Q: The target is an ATPase, or possibly one domain of it: MDSVSPFDQVQLFAEYAELRQRAAALDEQVPACLQRISDKLPRISGESELADHYRSLLVGARSKALVSIENYHEAIPYLQTAESLIVQLNGHPDGQTEARGELLDRLDELIDAAVGMIDLAEQCFDDAQATDPDAVPPSILDDSLHPDV

The starting minibinder is: QSFEEMTIDDLKDESYKIIIHPDDDKLEEYIDFFKRIIDRLEAKKEFDDREQFLLALSRPYYEKYKKKKEAQ

Here is the predicted structure of the unmutated complex.
């Protein structure tokens, strides 16, 4: 296993910053996506092939949105620990090379794990977005189940 | 929005934008930005967690961009 070089601190901090922005973007968008799907799904009514088709699409999309949320939520404790390690690196001057190397190695491991989780969360969000709940034809919707109708 | 009006969260968000997509034509602006963060925070006696993190983030990038500007 190769040691993390001194130049890797700046690179690791940039990767950390990017992951925070990606996780924040998911948190701004995926719950709203899930809500739109979850609101539409119970309004599909009847046993037609068209209704069955759109139920199947929305169930799949809801599952993908839930997996997306699960994954970017699982990344959060890794990013919180990474944040703590970044603070600890500030307390170790250059003369403590071994201690700094251990912190950088651990930071790299945490970032690698979080990247995998965020990548999967983004892919699942893309998959969920392939189904537009507003494209469900009105002819198969039962408005009596919507509280404002 | 002036630097003095920026909250700790505003400064963090701007730091991330600079770090992720730096523009080599703006190195003097970046050096000044991170220097002002460091000076503002080092003037304080006590820091909360967000301030400690922002200081830890700012110092290595201040040095990086100073060195990069000197190499130009």
């Amino acid at each position: 296993m190769d040691s993390v070089s001194p130049f890797d601190q700046v690179q690791l901090f940039a990767e950390y910053a990017e992951l925070r922005q990606r996780a924040a973007a998911l948190d701004e968008q995926v719950p709203a996506c899930l809500q739109r799907i979850s609101d539409k799904l119970p309004r599909i009514s009847g046993e037609s092939e068209l209704a069955d088709h759109y139920r199947s699409l929305l169930v799949g999309a809801r599952s993908k949105a839930l997996v997306s949320i699960e994954n970017y939520h699982e990344a959060i404790p890794y990013l919180q620990t990474a944040e703590s390690l970044i603070v600890q690196l500030n307390g170790h001057p250059d003369g403590q090379t071994e201690a700094r190397g251990e912190l950088l190695d651990r930071l790299d491991e945490l970032i690698d794990a979080a990247v995998g989780m965020i990548d999967l969360a983004e892919q699942c969000f893309d998959d969920a977005q392939a189904t537009d709940p507003d494209a469900v034809p009105p002819s198969i919707l039962d408005d009596s189940l919507h509280p404002d109708v | 929005q002036s630097f003095e009006e920026m909250t700790i969260d505003d400064l963090k968000d701007e730091s991330y934008k600079i770090i992720i997509h730096p523009d080599d034509d703006k190195l003097e602006e970046y050096i000044d930005f991170f220097k002002r963060i460091i000076d503002r925070l080092e003037a304080k006696k006590e820091f909360d967690d967000r301030e400690q993190f922002l200081l830890a983030l700012s110092r290595p990038y201040y040095e990086k961009y100073k060195k990069k500007k000197e190499a130009q």

A: Every structure and binding outcome here is predicted rather than measured.

Q: Take F to K at binder position 53, where the ring in helix 3 rests against target Y16, E83, I86 and V87. Is that mutant a stronger or weaker candidate?

A: Far weaker, by prediction. No reliable binding arrangement emerges, probably because a charged lysine suits this largely nonpolar patch poorly.

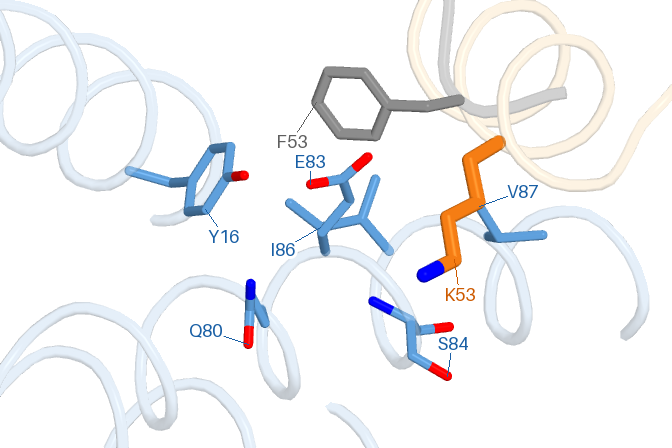
F to K at position 53, overlaid on the earlier pose, with the old side chain gray, the new one orange, and target residues including Y16, E83, I86 and V87 blue. Each close-up shows one of several predicted models, with close polar atoms joined by dashes; the text follows the consensus of the predictions, so the two can differ.

Q: Binder Y16, in helix 1, touches target A17 and R20, while binder R59, in helix 3, hydrogen-bonds to target N90. Is Y to K at position 16 with R to S at position 59 deleterious?

A: Yes, severely, in the prediction. The pose becomes uncertain, and neither replacement can be blamed alone.

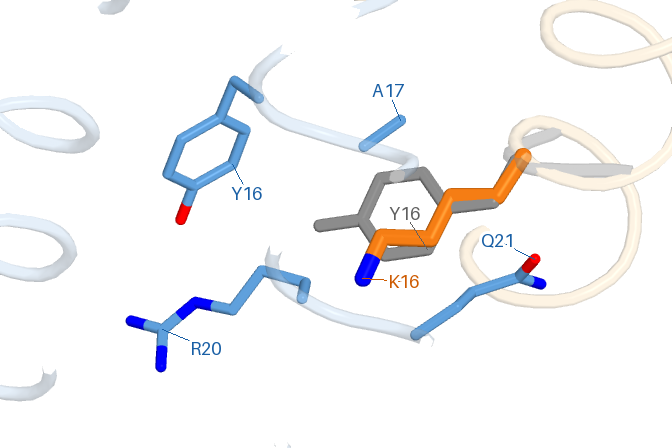
Y to K at position 16, overlaid on the earlier pose, near target A17 and R20.

Q: Binder I19 meets target A14, and binder L57 meets target F13. Would I to L at position 19 with L to W at position 57 be preferred over the working design?

A: No, the working design is predicted to bind better. The mutant has no dependable pose; altered branching or tryptophan's bulk could spoil the fit.

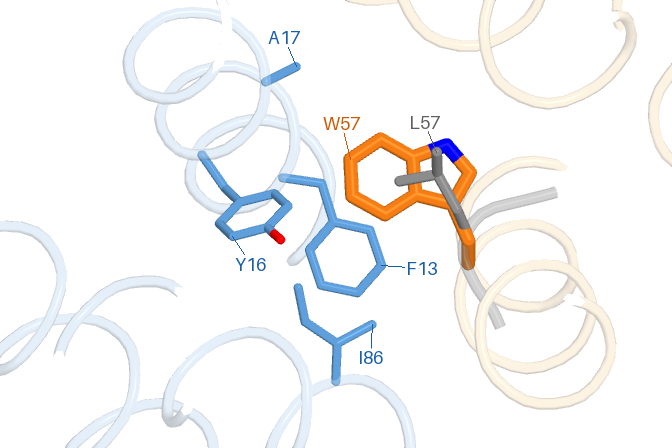
L to W at position 57, near target F13 and I86.

Q: Does Y to I at position 16, removing the ring beside target A17 and R20, make a stronger or weaker candidate?

A: A much weaker one is predicted. Its placement is unclear, but isoleucine plausibly cannot cover the surface that a broad ring does.

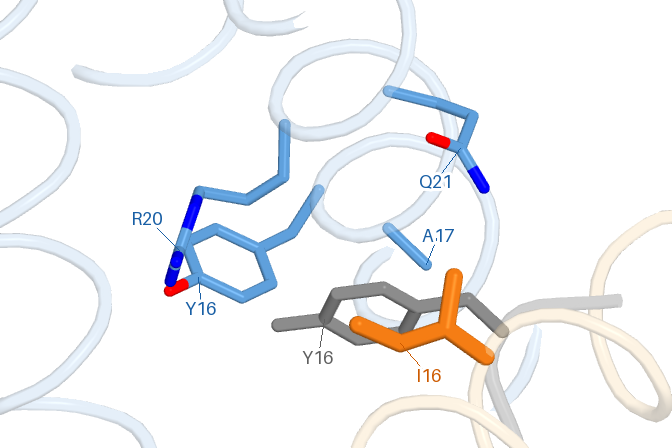
Y to I at position 16, near target A17 and R20.

Q: Is R to L at position 59 deleterious, given the arginine's hydrogen bond to target N90?

A: No, it is predicted to be about neutral, and the working design stays. Leucine only grazes N90, suggesting that the hydrogen bond adds little.

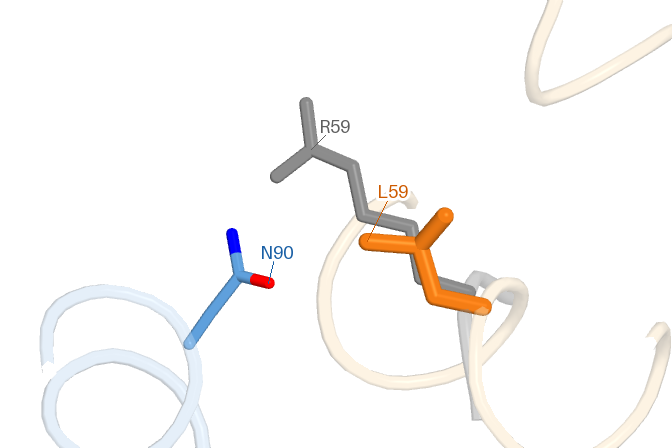
R to L at position 59, beside target N90.

Q: Would Y to R at position 16, again exchanging the ring against target A17 and R20, be preferred?

A: No, the working design is expected to bind far better. No trustworthy pose results. Arginine might repel target R20, but uncharged isoleucine also fares badly, so losing the ring is the likelier common cause.

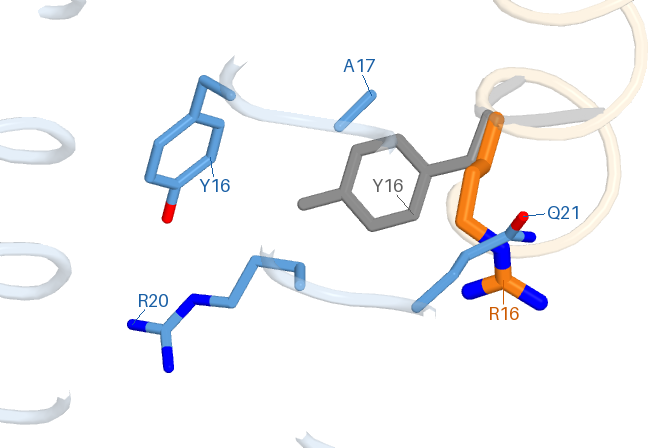
Y to R at position 16, overlaid on the earlier pose, near target A17 and R20.

Q: Binder Y61, in helix 3, lies against target V10 and F13 and hydrogen-bonds to the backbone of target V10 and A14. Is Y to R at position 61 stronger or weaker?

A: Predicted binding is far weaker, with no settled pose. A flexible, charged side chain probably substitutes poorly for a ring on this hydrophobic surface.

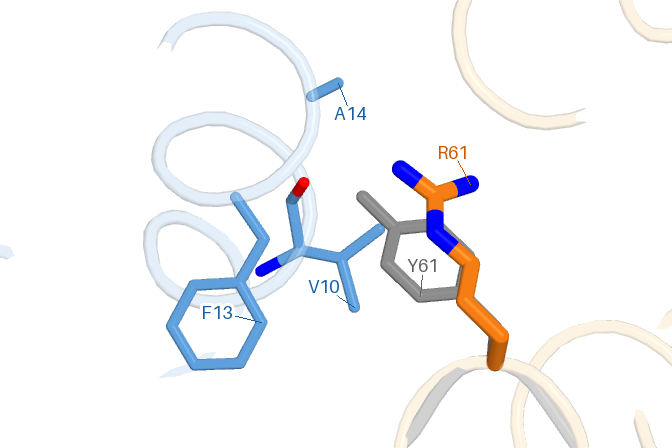
Y to R at position 61, overlaid on the earlier pose, near target V10, F13 and A14.

Q: Binder A56, also in helix 3, sits against target I86 and N90. Is A to Q at position 56 deleterious?

A: Yes, according to the prediction. The new contacts are uncertain, though glutamine may be too long or polar where the helices approach closely.

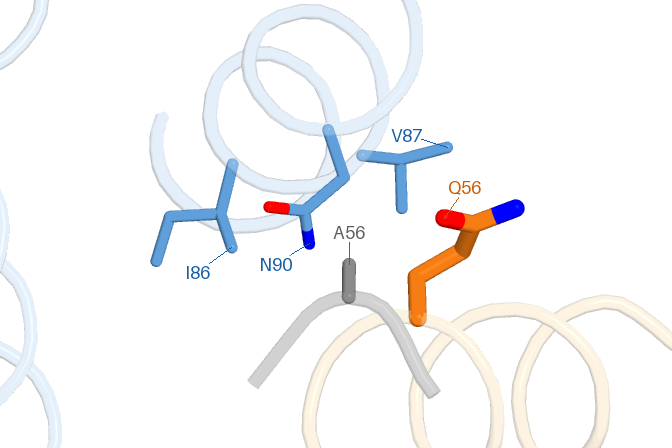
A to Q at position 56, near target I86, V87 and N90.

Q: Would I to A at position 19, trimming the helix 1 side chain that touches target A14, be preferred?

A: No, the working design has better modelled binding. The mutant cannot be placed reliably; alanine may be too short to reach the target's equally small A14.

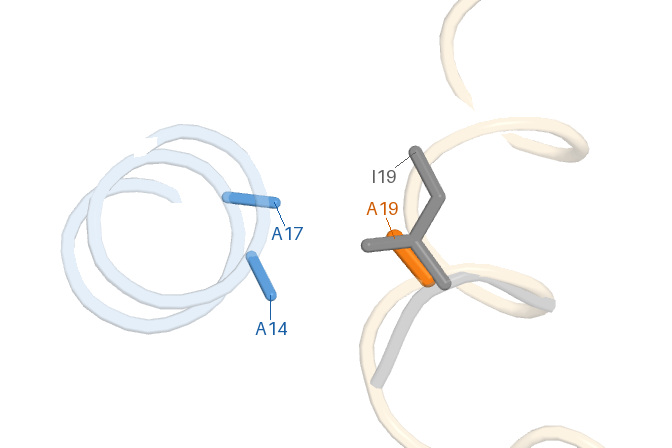
I to A at position 19, near target A14 and A17.

Q: Is R to K at position 59, changing target N90's hydrogen-bond partner, stronger or weaker?

A: Stronger, the prediction suggests, and this becomes the working design. Lysine hardly contacts N90, much like leucine, so the contacts do not explain the gain.

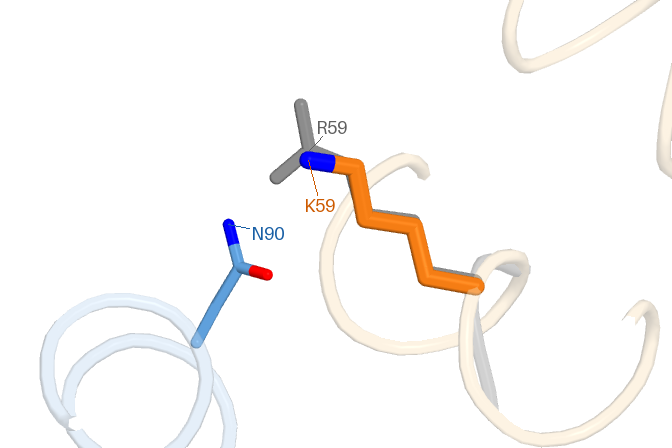
R to K at position 59, beside target N90.

Q: Is F to P at position 53 deleterious, where the ring meets target Y16, E83, I86 and V87?

A: Yes, the predicted loss is large. No clear pose remains. Proline removes the aromatic surface and, lacking a backbone amide hydrogen, may also distort helix 3.

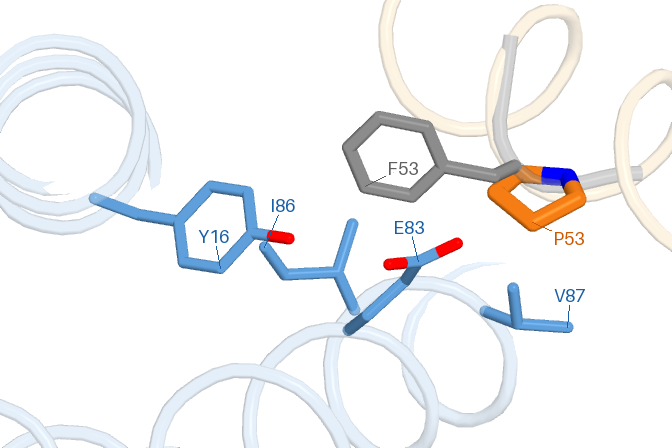
F to P at position 53, overlaid on the earlier pose, near target Y16, E83, I86 and V87.

Q: Would Y to F at position 61 be preferred? The tyrosine touches target V10 and F13 and hydrogen-bonds to the target backbone.

A: Yes, it is predicted to bind better and is carried forward. Phenylalanine loses the hydrogen bonds but nestles against target V10, F13 and A14. The ring seems to be what matters, and burying the hydroxyl may cost more than its bonds repay.

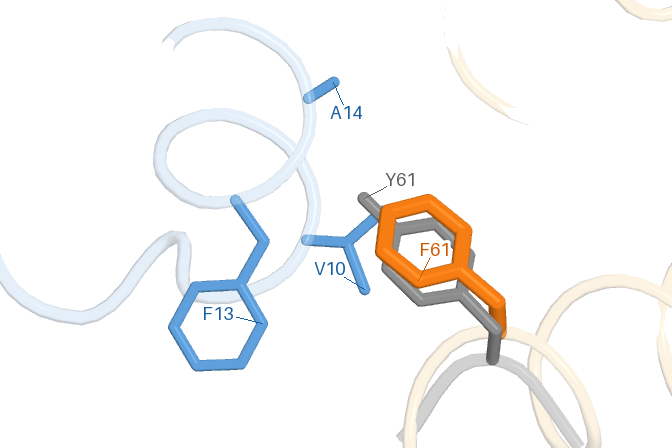
Y to F at position 61, near target V10, F13 and A14.

Q: Binder I20, in helix 1, contacts target A17, E18 and Q21. Is I to R at position 20 stronger or weaker?

A: Far weaker, as modelled. Arginine still reaches E18 and Q21 but loses A17. Compact nonpolar packing apparently counts for more than an opposite charge near E18.

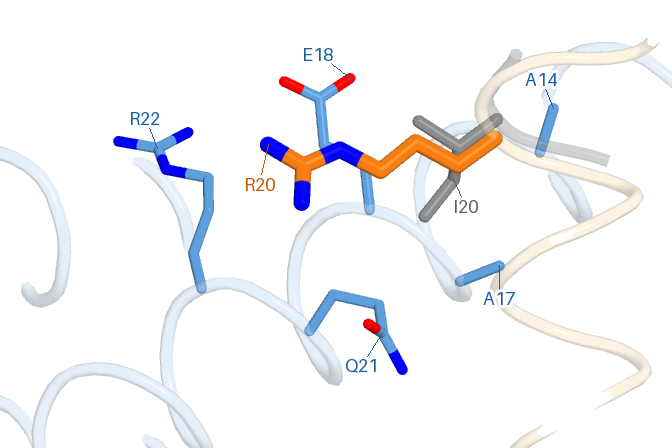
I to R at position 20, near target A17, E18 and Q21.

Q: Binder K17, in helix 1, only brushes target Q21. Is K to T at position 17 deleterious?

A: Yes, predicted binding falls sharply, and the pose is unresolved. So faint a contact does not explain this, although threonine's lower helix propensity might contribute.

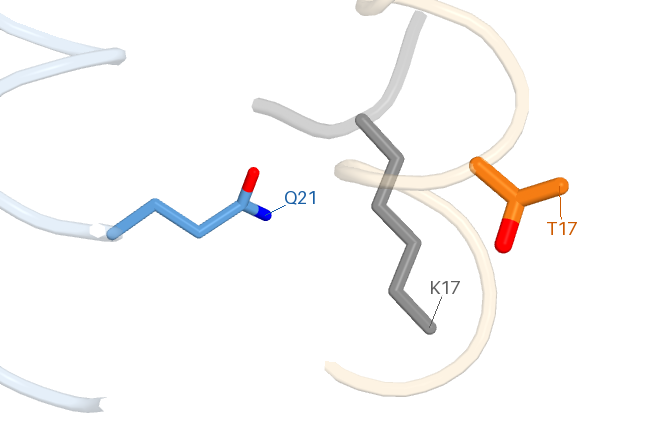
K to T at position 17, overlaid on the earlier pose, beside target Q21.

Q: Would I to Y at position 19, enlarging the side chain against target A14, be preferred?

A: No, the working design is predicted to bind far better. The mutant lacks a convincing pose. Tyrosine may be too bulky, and since alanine also loses ground, a medium size seems to fit.

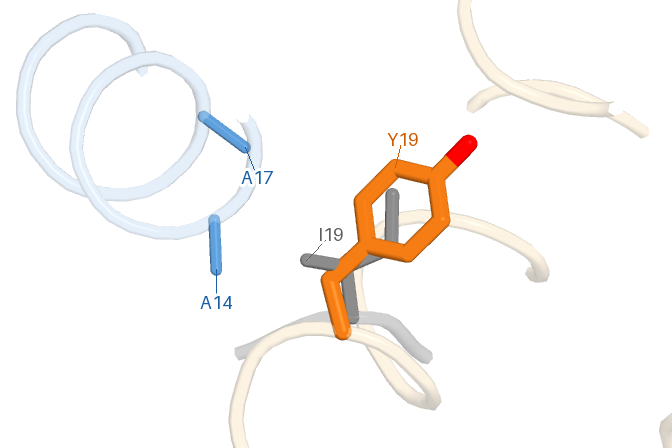
I to Y at position 19, near target A14 and A17.

Q: Is F to V at position 53 stronger or weaker, replacing the ring against target Y16, E83, I86 and V87?

A: Much weaker, by prediction. Valine keeps only E83, while binder L57 picks up target I86. Being hydrophobic is apparently insufficient without the reach to span both target helices.

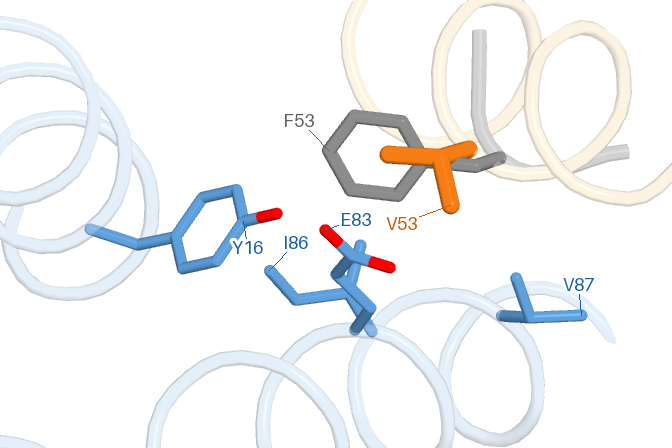
F to V at position 53, near target Y16, E83, I86 and V87.

Q: Binder I20 touches target A17, E18 and Q21, and binder K64, in helix 3, touches target V10. Is I to V at position 20 with K to E at position 64 deleterious?

A: No, it is predicted to be advantageous, and both replacements join the working design. Each position keeps its contacts, and binder I19 gains target A17. The smaller valine may let helix 1 settle closer, or the charge reversal may help; their effects cannot be separated.

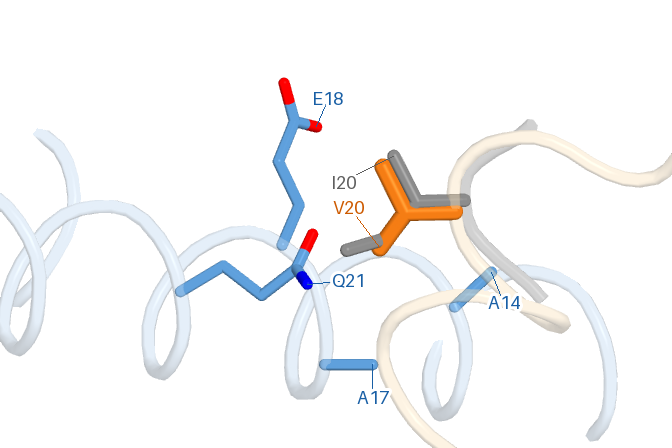
I to V at position 20, near target A17, E18 and Q21.

Q: Binder K17 skims target Q21, and binder A56 meets target I86 and N90. Would K to H at position 17 with A to W at position 56 be preferred?

A: No, computed binding is far better for the working design. Histidine still skims Q21, while tryptophan touches target V87 and N90, leaving I86. Binder K12 gains a salt bridge to target E83, and binder E64 loses target V10. Tryptophan may lever helix 3 out of place, but histidine could share the blame.

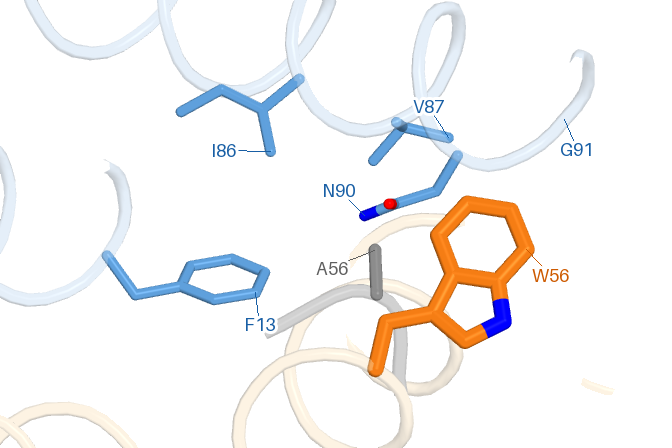
A to W at position 56, near target I86, V87 and N90.

Q: Which design is best overall?

A: The one carrying I to V at position 20, R to K at position 59, Y to F at position 61 and K to E at position 64. It has a confidently modelled interface and is predicted to bind far better than the start.

Its sequence is: QSFEEMTIDDLKDESYKIIVHPDDDKLEEYIDFFKRIIDRLEAKKEFDDREQFLLALSKPFYEEYKKKKEAQ

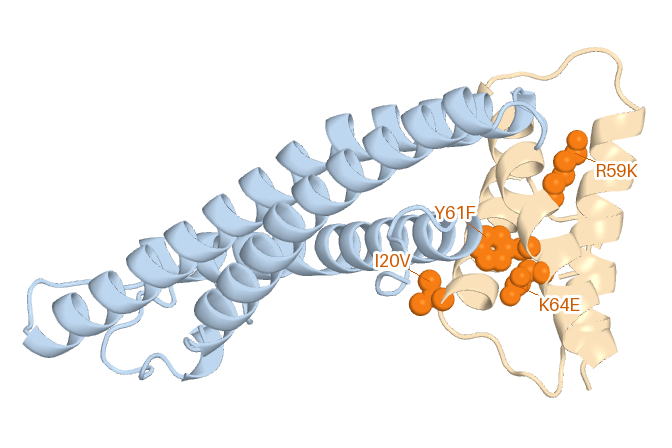
The whole final complex, with the target pale blue, the binder pale orange, and side chains that differ from the start as orange spheres.

Q: What does this target want from a binder?

A: The predictions favor closely fitted, mostly nonpolar packing around three binder rings. Y16 covers target Y16, A17, R20 and Q21; F53 spans target Y16, E83, I86 and V87; and F61 lies against target V10, F13 and A14.

Around them, they favor a medium aliphatic side chain at binder position 19, a compact one at 20, and alanine at 56. Binder L57 and P60 flank target F13, and binder Q52 meets target V87, though none is varied alone. Lysine is favored at binder positions 17 and 59 despite scant contact, while glutamate at 64 is supported only alongside valine at 20.

They disfavor trading the rings for charged or smaller aliphatic residues, making position 19 much smaller or larger, putting arginine at 20, or enlarging 56. Preserving the fit appears to matter more than preserving the hydrogen bonds at 59 and 61.